# Shaping a minibinder for an insect decarboxylase

How does a small helical protein hold on to a surface that is partly greasy and partly charged? At this site, a tryptophan, leucines and a valine lie among glutamates, glutamines and glycine-containing loops. A binder has to cover the hydrocarbon without stranding polar groups that would otherwise bond to water.

Our target is 2-oxo-4-hydroxy-4-carboxy-5-ureidoimidazoline decarboxylase from Neoptera, possibly just one domain of it: MVGGGVLSIREVNALEIEQFEWLFGNIIEHCPEAARAAALQRPFRRVVDLKIAFCHFLDGLDTRGKESVLFNHPDLASKHSDGKKLTQESETEQNTAGIDAMTREERLTLNNLNQMYKDTFSFPFVICARENRVQTILTAIEERLKNSREVELKTGIDEVKKISSLRINDLVWPDA

We start from this 64-residue minibinder: MRASAIIKALFPLYQAARRLYIRQLRRATNEEEREELRSNFLRSSYELRQAAIYLIKRLAEERQ

The two are predicted to dock like this:
């Protein structure tokens, strides 16, 4: 079918381990370890089981590991995302949220809020851009700045789970 | 499946890029060099993945 996915779950199960790592290596941004861990859980019966495998990887990380995952994510609307260019997955996700159409003042505001968030929590603000519009994102970062570090660590990882689920949908056809 | 054929066709290019990366990493003398090599490899891996996805989607459309 024309649409999001390119592989069936049966085809995912048939991949060699290194092929799986190549194709799924950025499901969690810059975290190929997650793809390796998920590949070892094959065979998957359903696409949701593949998604659960990535969620289990995240839940199994200690505090430092979770912070590292968050740190790998680019700042929204920033040209200074640690000097690294956006992956195509990240660029597409930000464009879907309308970040490419933000005014200069909105971009400066978001950049300042991103820096405040990092100063407060020592990891970047992460939100699933595909599920949110610019105004929702601006409101969310202001609200989340009020939370404890422990709450924000959990919230950030929950957003990574949402991002990973949508990225899996881009590669794998849904279950029948 | 035809998706598997496209993956098999492009996978050796990915493997070649990975072998080159590993060889270069063994000769790296500082962390800045290692980070540059990693960045280059990840970009190559990404570009090949995008090529595979593009070709698989185009093939599916031609079968319509």
């Amino acid at each position: 079918m024309v649409g999001g996915g390119v592989l069936s779950i049966r085809e995912v199960n048939a991949l060699e381990i290194e092929q799986f790592e190549w194709l799924f290596g950025n499901i969690i941004e810059h975290c190929p370890e997650a793809a390796r861990a998920a590949a070892l859980q094959r065979p998957f019966r359903r696409v949701v089981d593949l998604k659960i495998a990535f969620c289990h990887f995240l839940d199994g990380l200690d505090t430092r590991g979770k912070e590292s995952v968050l740190f790998n994510h680019p700042d929204l609307a920033s040209k200074h995302s640690d000097g690294k260019k956006l992956t195509q997955e990240s660029e597409t996700e930000q464009n879907t949220a309308g970040i490419d159409a933000m005014t200069r003042e909105e971009r400066l505001t978001l950049n300042n809020l991103n820096q405040m968030y990092k100063d407060t929590f020592s990891f970047p603000f992460v939100i699933c851009a595909r599920e949110n519009r610019v105004q929702t994102i601006l409101t969310a970062i202001e609200e989340r700045l009020k939370n404890s570090r422990e709450v924000e660590l959990k919230t950030g990882i929950d957003e990574v789970k949402k991002i990973s689920s949508l990225r899996i949908n881009d590669l794998v056809w849904p279950d029948a | 499946m035809r998706a598997s054929a496209i993956i098999k066709a492009l996978f050796p290019l990915y493997q070649a890029a990975r072998r080159l990366y590993i060889r270069q990493l063994r000769r790296a003398t500082n962390e800045e060099e290692r980070e540059e090599l990693r960045s280059n490899f990840l970009r190559s891996s990404y570009e090949l993945r995008q090529a595979a996805i593009y070709l698989i989607k185009r093939l599916a459309e031609e079968r319509q």

Every structure here is computed, and every effect on binding is a judgment from a modelled interface, not a measurement.

At the outset, the binder's first helix lays I7, F11 and Y14 over the target's L15-to-L23 stretch. Its second helix runs past the target's W22 and reaches V6, Q88, E89 and L171. All changes are in the binder, and we compare each mutant with the parent sequence, meaning the best design so far.

## L10Y+S39Y

All told, L10Y+S39Y is predicted to bind about as well as the parent sequence. In the first helix, Y10 rests on the target's W22, which leucine only grazed. In the second, Y39 reaches the target's K84 and hydrogen-bonds to the K85 backbone, where serine had no lasting partner. Binder I7 loses target L15, though, and the additions bring no net gain. We keep the parent sequence.

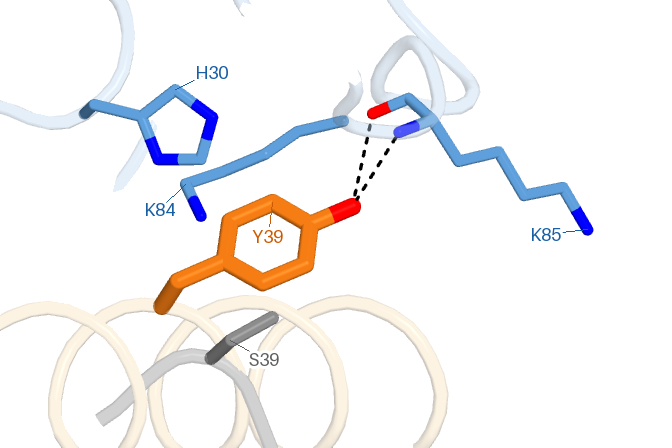
S39Y near the target's H30, K84 and K85, with the old side chain gray, the new one orange and target residues blue. Only one of the repeated predictions is pictured each time, with dashes for its possible hydrogen bonds; some don't hold up in repeat predictions, and the text doesn't count them.

## I56V+K57R

For I56V+K57R, the predicted binding outlook is negative. Both second-helix positions still touch the target's V6, and R57 adds a hydrogen bond to the target's D170 backbone, while binder Y46 loses target E89. Valine is a carbon short of isoleucine and may cover V6 less well, but this pair cannot separate the changes. Neither is kept.

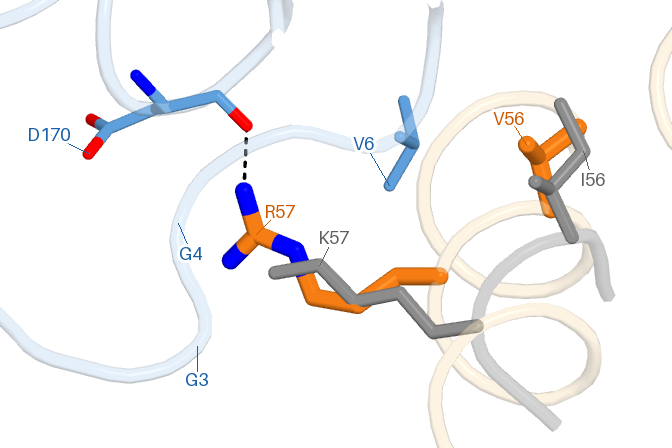
I56V+K57R beside the target's G3, G4, V6 and D170.

## A52H+I53A

The computed effect of A52H+I53A on binding is strongly unfavorable. In the parent sequence, A52 sits against the target's W22, and I53 spans its V6 and L171. The mutant cannot be placed reliably, so we have no new contacts to read. Plausibly, histidine crowds one spot while alanine hollows out the next.

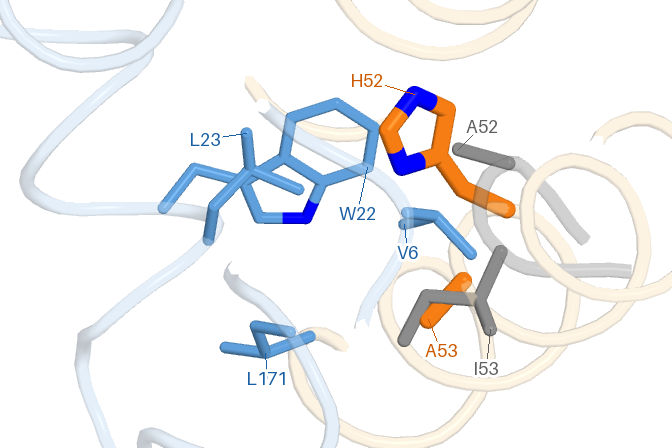
A52H+I53A with the target's V6, W22, L23 and L171.

## Y46W+A60K

Under Y46W+A60K, the interface is expected to become stronger. In the second helix, W46 keeps tyrosine's contact with the target's Q88 but gives up E89. Where alanine had no stable partner, K60 forms a salt bridge with the target's E11 and a hydrogen bond to the V6 backbone, as suits a long, positive side chain. Binder R49 also gains a bond to the target's L23 backbone. We cannot divide the credit, and both changes enter the parent sequence.

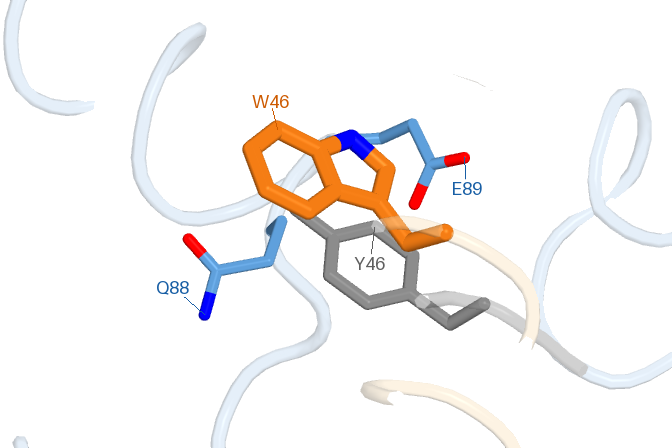
Y46W beside the target's Q88 and E89.

## S39Y+A52H

Overall, S39Y+A52H is predicted to bind far more weakly. Y39 settles on the target's K85, and H52 presses on W22 and L23, where the small originals made only glancing contact. Meanwhile binder I7 loses target L15 and Q19, and R49 loses its L23 backbone bond. S39Y was tolerated in an earlier pairing, so I suspect the histidine wedges the surfaces apart.

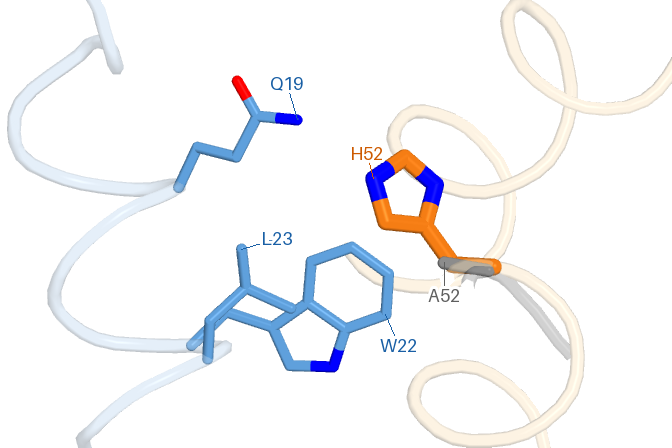
A52H with the target's Q19, W22 and L23.

## A3E+R43N

The modelled binding outlook for A3E+R43N is strongly negative. Near the start of the first helix, alanine brushed the target's L7 and E11; glutamate holds on to neither, perhaps repelled by E11. In the second helix, N43 hydrogen-bonds to the target's Q88, which arginine hardly reached. Binder R49 again loses its L23 bond, and either change could be responsible.

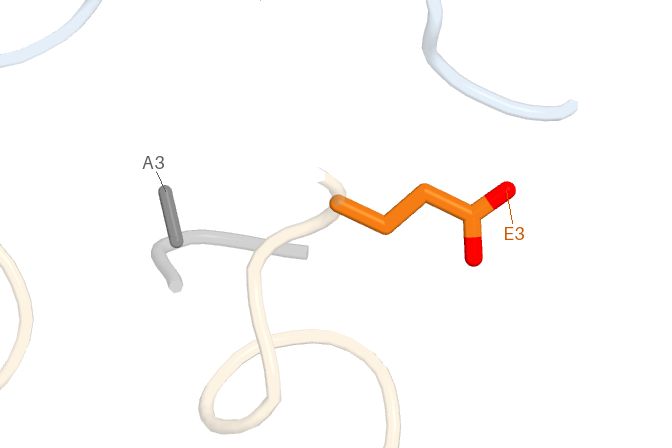
A3E, with the old binder laid onto the new pose and no target residue close enough to draw.

## I53L+I56S

We compute a strongly unfavorable effect on binding for I53L+I56S. Both isoleucines lay against the target's V6. Leucine keeps that contact but loses target L171, and small, polar serine scarcely reaches V6. The likely cost is poorer coverage of this greasy patch, despite new contacts from binder I7 and R38.

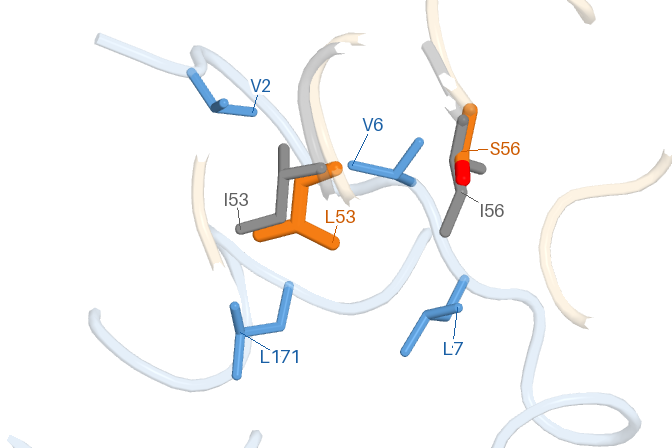
I53L+I56S among the target's V2, V6, L7 and L171.

## L10R+E36P

With L10R+E36P, the interface is predicted to become much weaker. Arginine only skims the target's W22, as leucine did, and neither residue at position 36 engages the target steadily. Binder R49 loses its L23 bond, but the direct contacts explain little. Proline lacks a backbone NH and may disrupt the second helix.

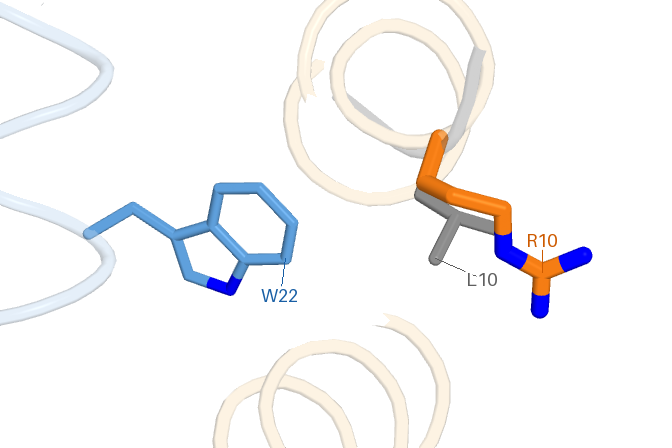
L10R beside the target's W22.

## Q15M+E36D

On balance, Q15M+E36D is expected to bind much as the parent sequence does. In the first helix, methionine stays at the fringe of the target's E18, like glutamine before it. D36 keeps the negative charge and still has no regular partner. Swaps at the margins seem to matter little here, and we carry neither forward.

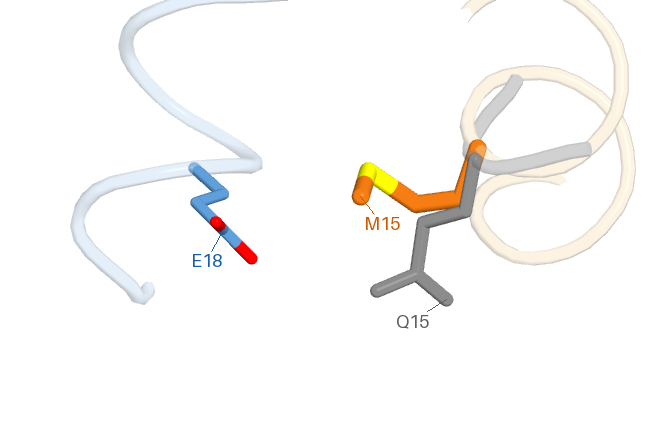
Q15M near the target's E18.

## E36Q+R49N

For E36Q+R49N, the computed outlook for binding is strongly negative. Position 36 remains unengaged. R49, however, hydrogen-bonded to the target's W22 and L23 backbone, lay against L23 and L171, and formed a salt bridge with E89. Short, neutral asparagine retains only the L23 packing. Losing arginine's reach and charge is the likeliest explanation.

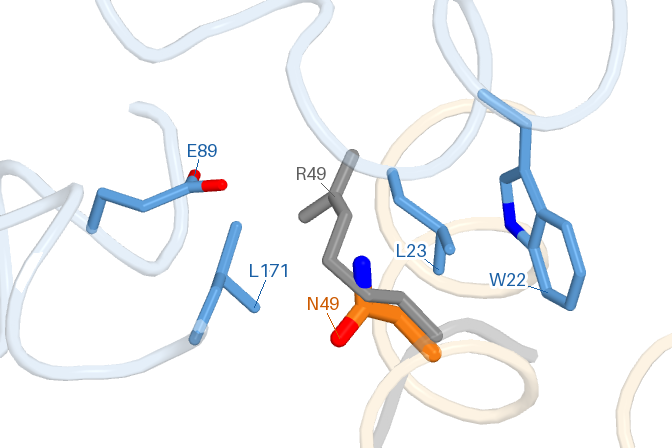
R49N with the target's W22, L23, E89 and L171.

## K8Y+I56V

The predicted effect of K8Y+I56V on binding is unfavorable. In the first helix, lysine grazed the target's Q19, and tyrosine merely grazes E16 and Q19. V56 still meets the target's V6. Both mutants carrying I56V have now fallen behind, which suggests, without isolating it, that the extra carbon matters.

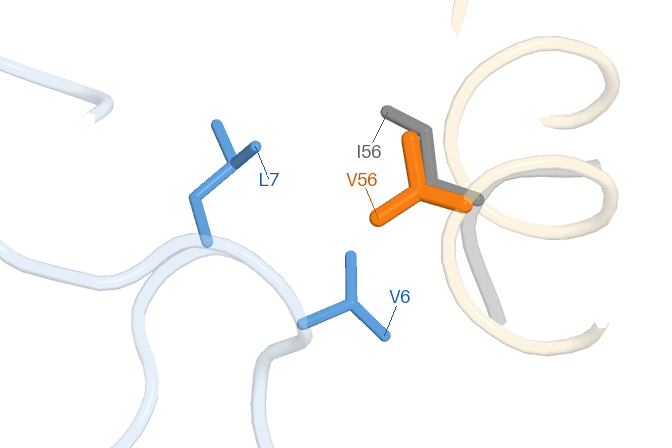
I56V beside the target's V6 and L7.

## I7W+F11V

Under I7W+F11V, the modelled interface becomes much weaker. In the parent sequence, I7 covers the target's L15 and Q19, and F11 lies across E18, Q19 and W22. No trustworthy placement emerges for the mutant. Enlarging one residue while shrinking its neighbor a turn away may spoil the fit of the first helix.

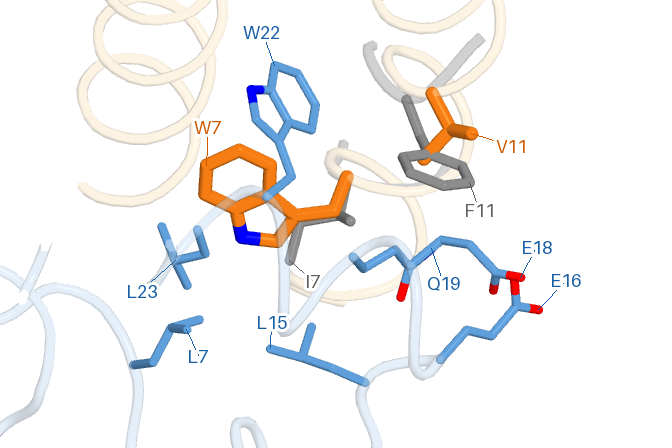
I7W+F11V with target residues including L15, E18, Q19 and W22.

## I7W+L48I

All told, I7W+L48I is predicted to bind much more weakly. I48 touches the target's W22, just as leucine did. W7 leaves the target's L15 and Q19 for V6, L7, W22 and L23. Look at the second helix, though: R49 and K60 lose their bonds to the target's L23 and V6 backbone, and I53 loses L171. The bulky ring probably displaces contacts worth more than its own.

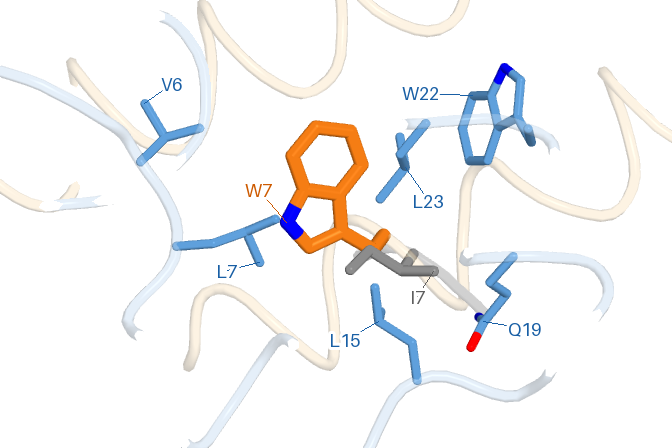
I7W among the target's V6, L7, L15, Q19, W22 and L23.

## K8D+K57R

The predicted binding outlook for K8D+K57R is positive. D8 hydrogen-bonds to the target's Q19, which lysine hardly touched. R57 keeps lysine's contact with target V6, rests on G3 and hydrogen-bonds to the G3 and G4 backbone. Glycine leaves backbone accessible, which suits arginine's broad donor group. K57R fared worse alongside I56V, so its partner or background seems to matter. Both changes join the parent sequence.

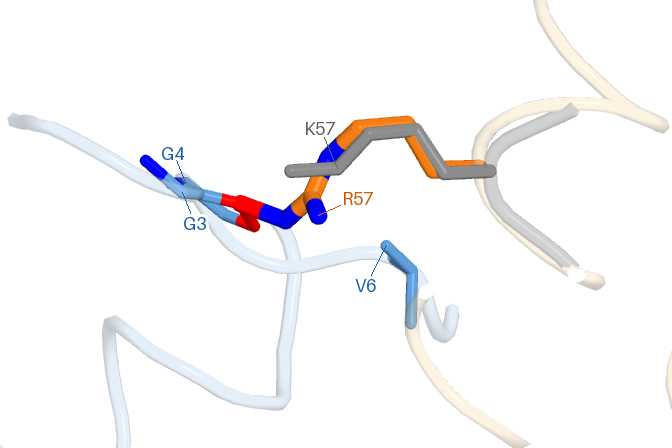
K57R with the target's G3, G4 and V6.

## I7T+L42M

The computed effect of I7T+L42M on binding is roughly neutral. The smaller threonine loosens isoleucine's contact with the target's L15 and Q19. In the second helix, flexible methionine settles on the target's N26 and H30, where leucine only brushed H30. A loss and a gain may cancel, or both may be minor. The parent sequence stands.

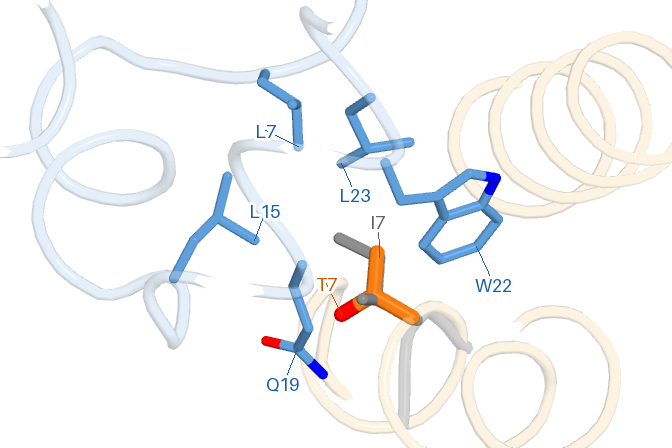
I7T near the target's L7, L15, Q19, W22 and L23.

## E35T+S45M

With E35T+S45M, the interface is expected to become weaker. In the second helix, T35 gives up glutamate's faint contact with the target's G83 and K85. M45 keeps serine's backbone hydrogen bond to target W22 and adds packing against it. These contacts do not explain the decline, and we keep neither change.

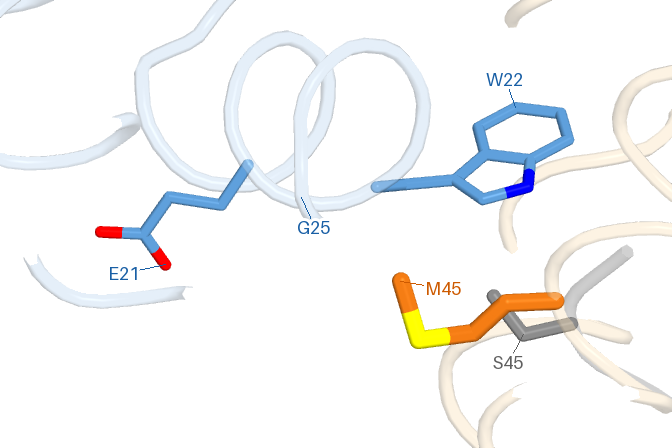
S45M beside the target's E21, W22 and G25.

## F11N+Y14K

Taken together, F11N+Y14K is predicted to bind far more weakly. K14 still touches the target's W22, as tyrosine did, but N11 loses phenylalanine's hold on E18, Q19 and W22. The backbone hydrogen bonds linking binder S45 and R49 to W22 also disappear. Removing both aromatic rings probably unsettles the packing around that tryptophan.

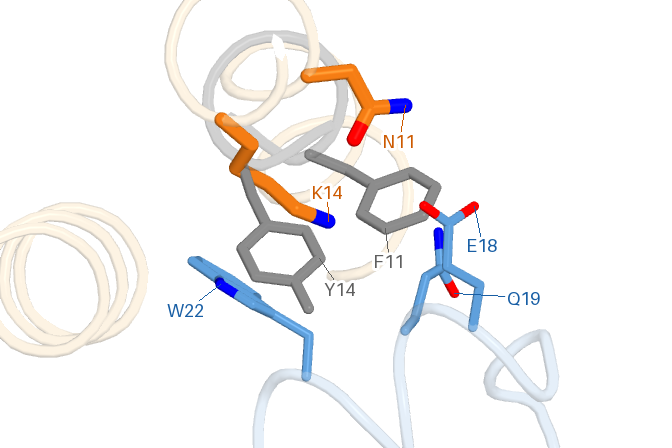
F11N+Y14K with the target's E18, Q19 and W22.

## What this target wants

The best design carries K8D+Y46W+K57R+A60K, and its confidently modelled interface is predicted to bind better than the start.

Here is its sequence: MRASAIIDALFPLYQAARRLYIRQLRRATNEEEREELRSNFLRSSWELRQAAIYLIRRLKEERQ

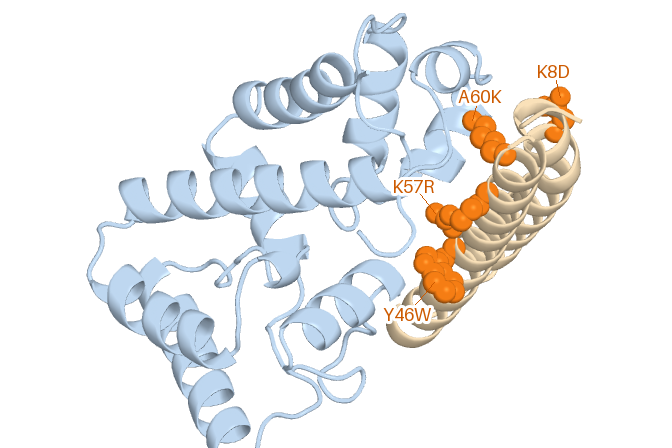
The final complex, with the target pale blue, the binder pale orange and side chains that differ from the start as orange spheres.

The predictions favor a snug surround for the target's W22: binder F11 and Y14 aromatic, L48 hydrophobic, and S45 and A52 small. They favor isoleucines at binder positions 53 and 56 over the target's V6, with I53 also reaching L171, and a modest side chain at position 7.

Around that core, they favor polar groups with specific partners. Binder R49 ties the target's W22 and L23 backbone to E89, R57 holds the glycine loop, K60 meets E11, and D8 meets Q19. Binder W46 rests on target Q88. These preferences all come from paired changes, so individual contributions remain inferences.

The predictions argue against bulk at binder positions 7 and 52, against trimming F11, R49 or the isoleucines over V6, and tentatively against proline within the second helix. Above all, they favor additions that leave this core and its backbone hydrogen bonds in place.